Designing a nanobody against RimM

The target is the ribosome maturation factor RimM from Gammaproteobacteria.

Target sequence: MSMKGKETMSNEKIVVGKFGATYGIRGWLKVFSYTDNAESIFDYSPWYINQKGKWVEYKVESWKRHNKGMVAKLEDMDVREDAHLMTNFEIAIDPAVLPELSED

Starting nanobody (both chains are numbered sequentially): EVQLVESGGGLVQAGGSLRLSCVASGITDGLYIMAWYRQPPGNERDWVATIVRDLKLYADSVKGRFTVSRDNAKNTLYLQMNSLEPEDTATYYCWDYDRKIWGQGTLVTVSS

Computed backbone of the complex, before any changes:
Amino acid sequence: MSMKGKETMSNEKIVVGKFGATYGIRGWLKVFSYTDNAESIFDYSPWYINQKGKWVEYKVESWKRHNKGMVAKLEDMDVREDAHLMTNFEIAIDPAVLPELSED
Amino acid sequence: EVQLVESGGGLVQAGGSLRLSCVASGITDGLYIMAWYRQPPGNERDWVATIVRDLKLYADSVKGRFTVSRDNAKNTLYLQMNSLEPEDTATYYCWDYDRKIWGQGTLVTVSS
């Protein structure tokens, strides 16, 4: 099977964090970041969430600090029961969304 | 043929520091998504850090102690390892995600 460049570029999502437990009843989730500055994970959009081996695109509606961590709400994720399904799933980005290096 | 060659490993006492290098040769189009992995004796290869453009990512076990960086002009990837612990003992490998190639590894031994 030959997927022209897809296995190299289009299938190369970069895992930048994962979801933790739900926060409250309005669809918020704890976010654990692998980025050096943990808040930098929110500079990237869209997010791809690994759902049983399939990357599904989501956008972050809002985020905030809570205690020593962070919580985020995905667009159209309005209730805890739906958000709970996202618990422990990996968060990735397409590296193409990163700014190109402007250094020479 | 592209090759990755790690260097900088050695024996160091706990609390010490080492800087690893990974030089890519045979490159005409630069480096993009690069990572460090490590394989402790008798164990599987574990992810350590990833760098892509200005984005740097770290495993929890090394965050705050290790720093990944690169010099694009030299096609070289670096791993600065500070506050080394015996549990950091491993063979360290660089990985090129797009080319799907590993380096041969460089051994780091941290003594107590």

All structures and binding effects described here are computed predictions, not measurements.

1. What L55Y does is sharply reduce predicted binding. In the starting design, L55 of CDR2 rests against target Y44 and L98. With tyrosine there, the model finds no reliable binding pose, perhaps because the larger, polar-tipped ring suits this hydrophobic site poorly. The starting design remains the current lead.

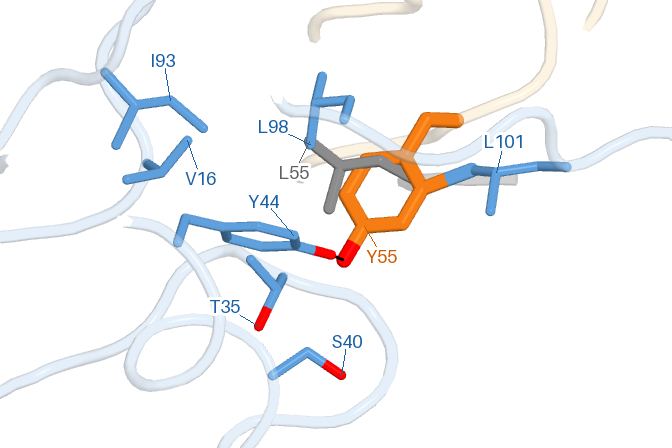
The L55Y site near target Y44, I93 and L98, with the old side chain gray, the new one orange and target residues blue. Dashes in these pictures mark polar contacts in a single prediction; only those that persist from model to model count as bonds in the text.

2. Introduce K56G and the result is a predicted decline in binding. The backbone of K56, in CDR2, hydrogen-bonds to that of target D36. Glycine only grazes target Y34, T35 and D36, and the pose shifts, possibly because the backbone becomes more flexible. Lysine stays.

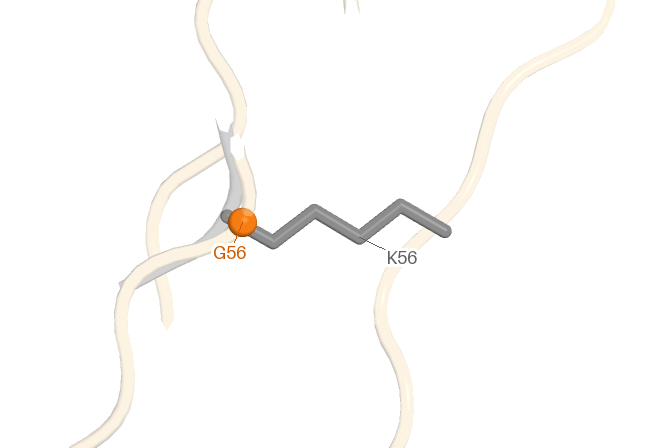
The K56G site, with no target residue near enough to draw.

3. In terms of predicted binding, Y58H is neither a gain nor a loss relative to the current lead. Histidine preserves this CDR2 position's backbone hydrogen bond with target Y34, and it hydrogen-bonds to target D36, where tyrosine only packed. The binder's K56 loses its own bond to D36, however, so the effects may cancel. The swap is not kept.

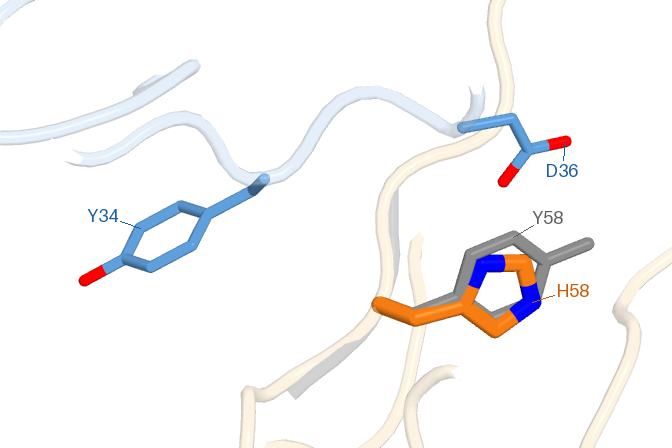
Y58H beside target Y34 and D36.

4. In the model, G30S/I33W renders the binder stickier toward the target. Both swaps lie in CDR1, where position 30 makes no lasting contact before or after. I33 touches only target I14, whereas tryptophan spreads across E12, K13, I14 and P95. That broad ring is the likelier source of the gain, though it is not tested alone. Binder R53 stops packing on target E100. This mutant becomes the current lead.

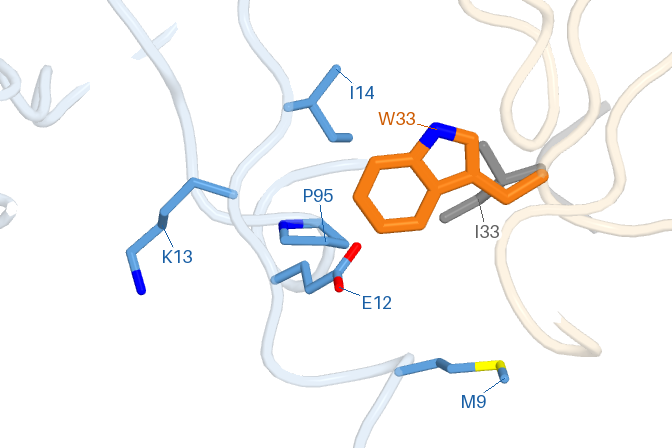
I33W among target E12, K13, I14 and P95.

5. What R53K/L55D does is greatly weaken predicted binding, leaving no dependable pose. In the current lead, R53 of CDR2 packs on target L98, hydrogen-bonds to its backbone and forms a salt bridge with target E100. Lysine retains the charge but has fewer hydrogen-bond donors, while aspartate brings a charge to the site where L55 meets target Y44 and L98. Either could be responsible, and both are dropped.

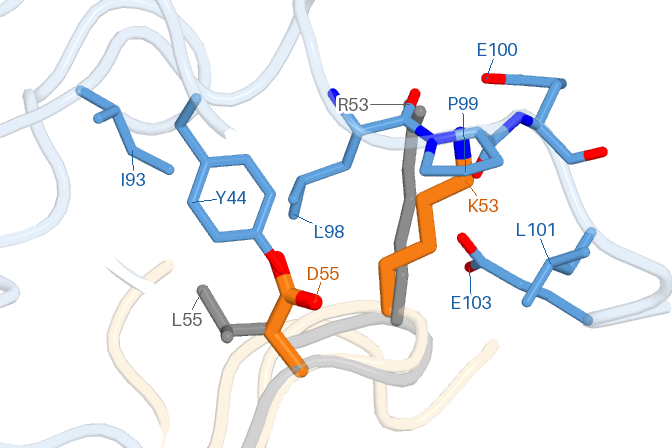
R53K/L55D laid onto the current lead's pose, near target Y44, L98 and E100.

6. Introduce D29E/W33N and predicted binding declines steeply. Position 29 of CDR1 has no steady contact with either side chain. Asparagine at 33 gives up the target's E12, K13, I14 and P95. The pose moves, and N33 and the binder's Y97 settle against target M9. Losing the large ring is the probable cause, and the current lead stands.

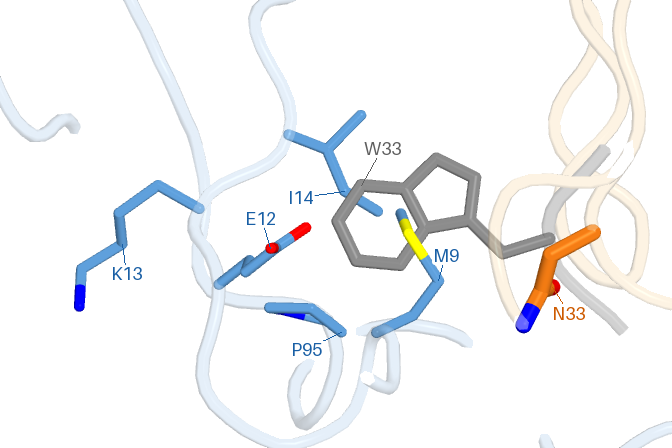
W33N with target M9, E12, K13, I14 and P95.

7. In terms of predicted binding, Y32N/R99M is an improvement over the current lead. Neither position 32 in CDR1 nor position 99 in CDR3 holds a steady target contact, before or after. Binder R53 gains packing on target E100, but the contacts offer no clear explanation. Both swaps are carried forward.

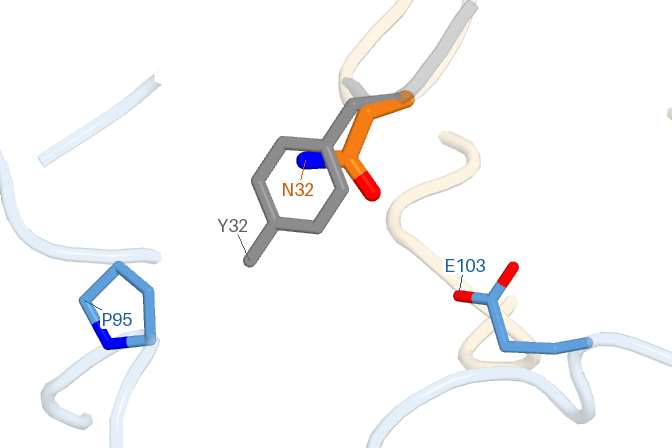
Y32N with target P95 and E103.

8. In this mutant, D54P is predicted to leave the binder about as sticky as before. D54 of CDR2 lies against target L101, whereas proline meets target L98 and P99 in a shifted pose. One packing arrangement appears to substitute for another, so the acidic group seems dispensable. The current lead keeps aspartate.

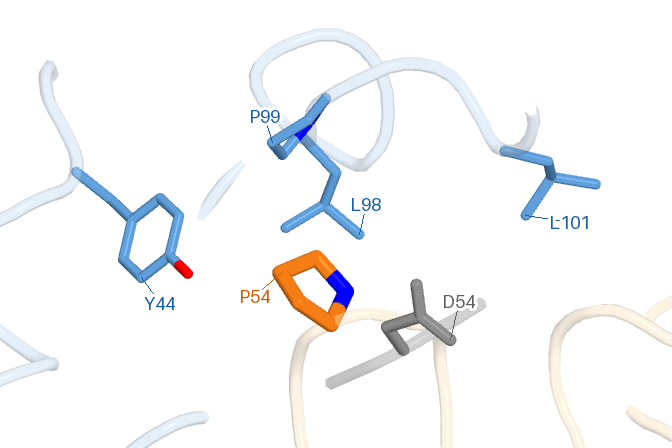
D54P near target L98, P99 and L101.

9. What V52S does is severely reduce predicted binding. V52 of CDR2 packs against target I14 and L98, both hydrophobic. Serine is smaller and polar, and the model no longer places the binder with confidence. Valine probably supplies nonpolar contact that a hydroxyl cannot replace, and it is retained.

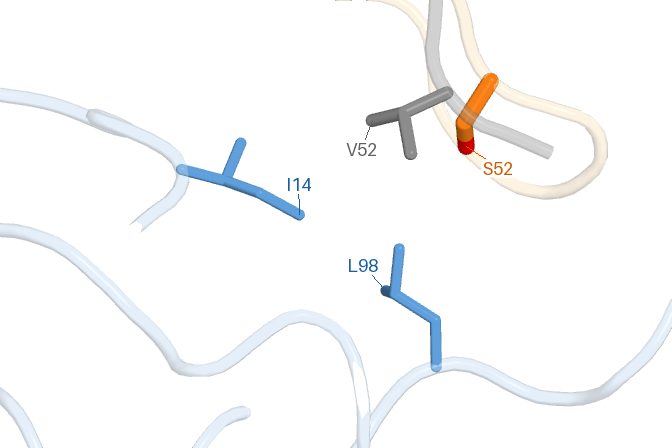
V52S laid onto the current lead's pose, beside target I14 and L98.

10. Introduce L57I/Y58W and the model shows a large decline in binding. Isoleucine at CDR2 position 57 still touches target Y34 and T35 but loses V16, perhaps because it branches closer to the backbone than leucine. W58 keeps the backbone bond to target Y34 and the packing on D36, and binder K56 regains its backbone bond to D36. The lost V16 contact is a suspect, but so is the bulkier ring. Neither swap is kept.

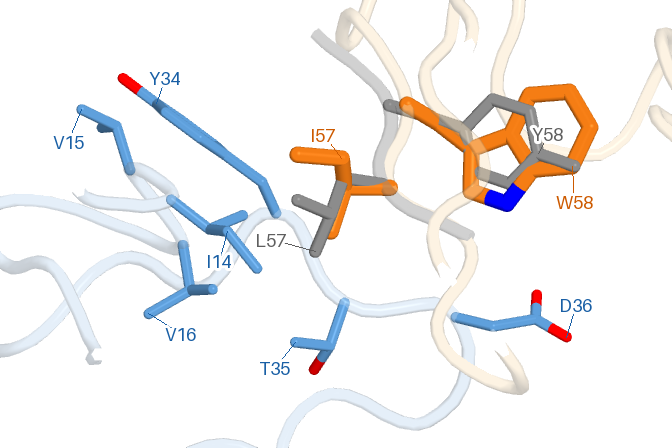
L57I/Y58W with target V16, Y34, T35 and D36.

11. In terms of predicted binding, K56Y is a step backward from the current lead. By now K56 only brushes target Y34, T35 and D36. Y56 makes the backbone hydrogen bond with D36, but the pose shifts and binder R53 loses its packing on target E100. Since glycine and tyrosine both displace the binder, lysine may help to preserve the pose, and it stays.

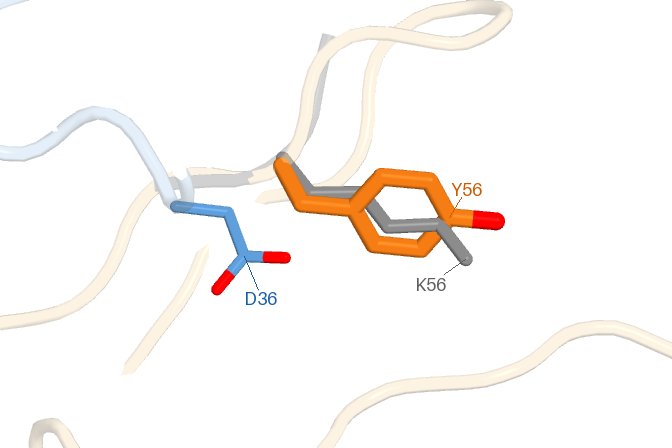
K56Y beside target D36.

12. According to the model, Y97Q makes the binder stickier toward the target. Y97 of CDR3 hardly reaches target E12, while glutamine hydrogen-bonds to it. A flexible amide is plausibly better placed to serve this acidic residue than a rigid ring. Binder L55 also gains contact with target I14. The mutant becomes the current lead.

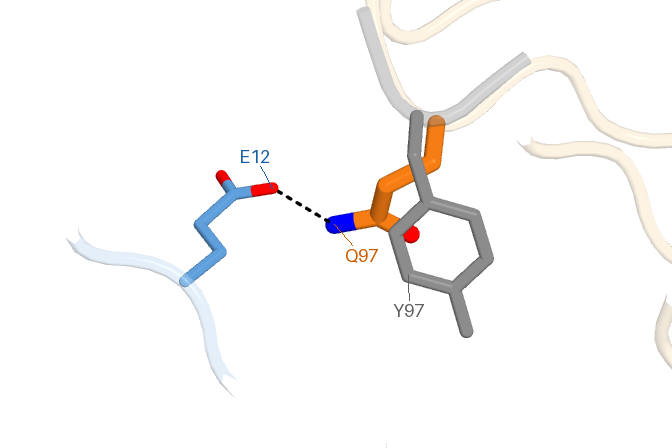
Y97Q beside target E12.

13. What D54E/L55I does is cut predicted binding sharply. Glutamate at 54 trades packing on target L101 for glancing contact with L101 and S102. Isoleucine at 55 keeps target Y44 and L98 but loses I14. Because position 54 tolerates proline, the altered shape at 55 is the likelier cause, though the pair is not separated. Both swaps are discarded.

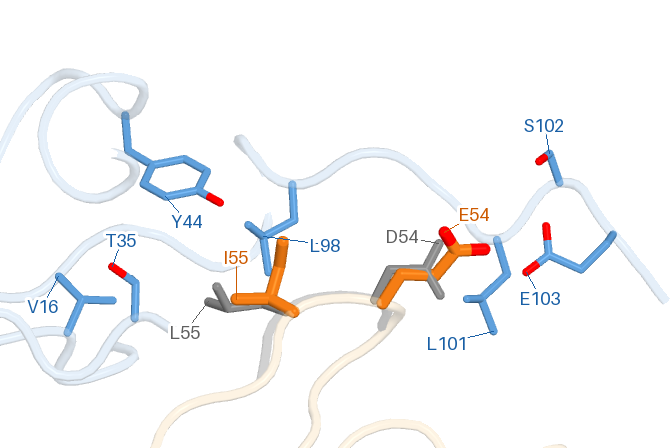
D54E/L55I near target Y44, L98, L101 and S102.

14. Introduce W33D/K100H and predicted binding falls a long way. Aspartate at 33 holds none of tryptophan's contacts and may be repelled by target E12. In CDR3, K100 forms a salt bridge with E12, whereas the mostly uncharged histidine merely skims target T8. The pose shifts, binder Q97 loses E12 and binder L55 loses I14. A new bond from binder R53 to the target's P95 backbone does not appear to compensate. The current lead is unchanged.

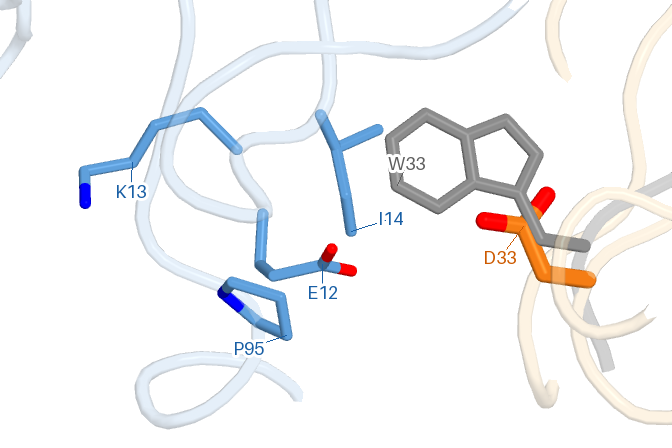
W33D with target E12, K13, I14 and P95.

15. In terms of predicted binding, M99R is level with the current lead. Neither side chain at this CDR3 position engages the target steadily. Since the swap reverses half of mutant 7, it suggests that the earlier gain owes more to Y32N. Methionine stays.

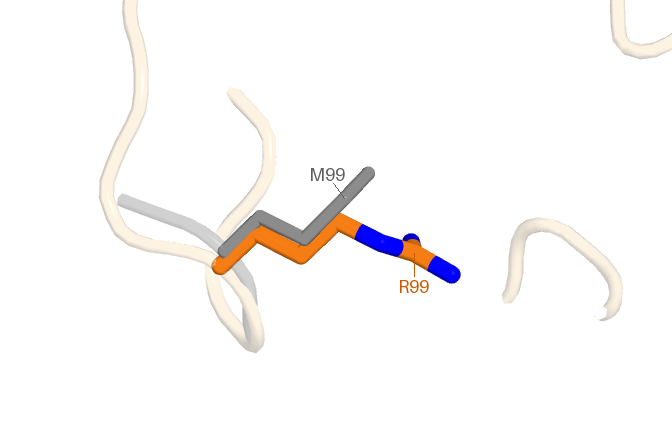
The M99R site, with no target residue close enough to show.

16. In this mutant, W33N/R53K renders the binder less sticky in the prediction. N33 loses tryptophan's hold on the target patch from E12 to I14 and on P95, and binder L55 loses I14. K53 keeps target L101 and forms a salt bridge with E100, but gives up arginine's packing and backbone bond at L98. The bridge apparently cannot offset these losses, and neither swap is adopted.

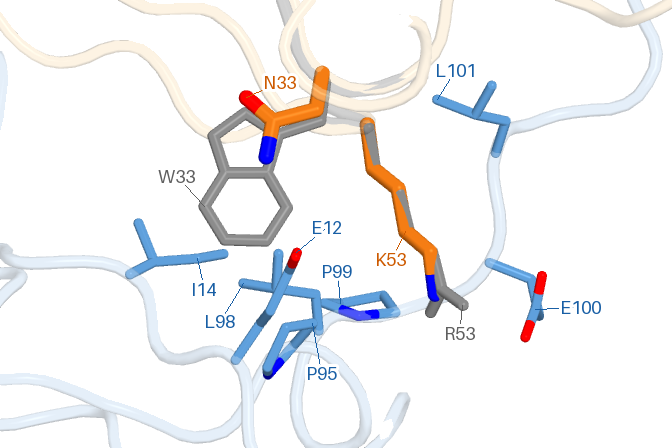
W33N/R53K with target I14, P95, L98, E100 and L101.

17. What L55Y/Y58W does is lower predicted binding greatly. Y55 reaches target V16, T35, Y44, I93 and L98 but loses I14. W58 keeps its backbone bond to target Y34 but leaves D36, and binder R53 moves its hydrogen bond from the target's L98 backbone to that of P95. Together with mutant 1, this suggests that tyrosine fits poorly at 55, however widely it touches. The pair is not kept.

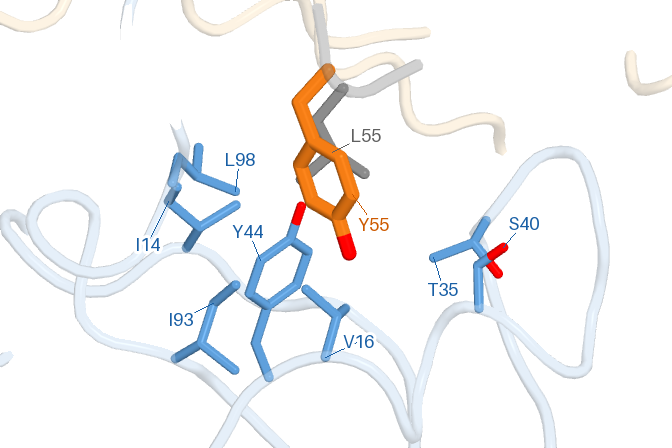
L55Y among target I14, V16, T35, Y44, I93 and L98.

The best design overall is mutant 12, which carries G30S/Y32N/I33W/Y97Q/R99M. It has a confidently modelled interface and is predicted to bind far better than the starting nanobody.

Final sequence: EVQLVESGGGLVQAGGSLRLSCVASGITDSLNWMAWYRQPPGNERDWVATIVRDLKLYADSVKGRFTVSRDNAKNTLYLQMNSLEPEDTATYYCWDQDMKIWGQGTLVTVSS

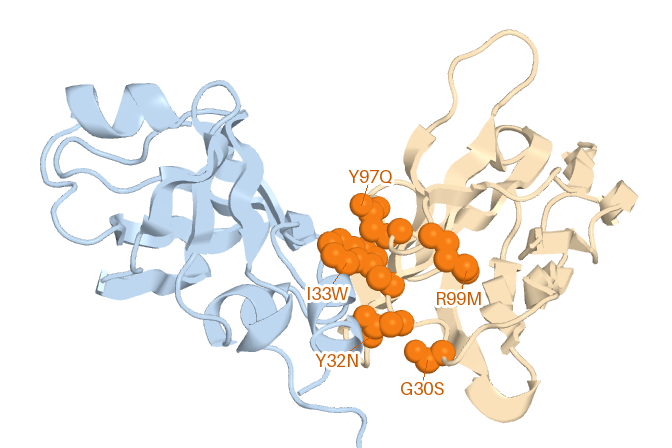
The final complex, with the target pale blue, the binder pale orange and side chains that differ from the start as orange spheres.

Against RimM, the predictions favor a hydrophobic center of closely matched shape. The binder's V52 and L55 cover target I14 and L98, with L55 also on Y44, and its L57 covers V16, Y34 and T35. Beside them, a large aromatic at binder position 33 spans target E12 to I14 and P95.

Polar contacts complete the interface. Target E12 favors a hydrogen-bond donor at binder position 97 and a positive charge at 100. Binder R53 bonds to the target's L98 backbone, and binder Y58 pairs with the Y34 backbone. From the framework, W47 and K63 pack on target Y34, and K63 bonds to the backbone of target S33 and T35.

Binder positions 54, 58 and 99 tolerate proline, histidine and arginine, respectively. The predictions argue against serine at 52, tyrosine at 55, and glycine or tyrosine at 56. On the weaker evidence of paired swaps, they also disfavor small polar residues at 33, lysine at 53, aspartate at 55, isoleucine at 55 or 57, tryptophan at 58 and histidine at 100.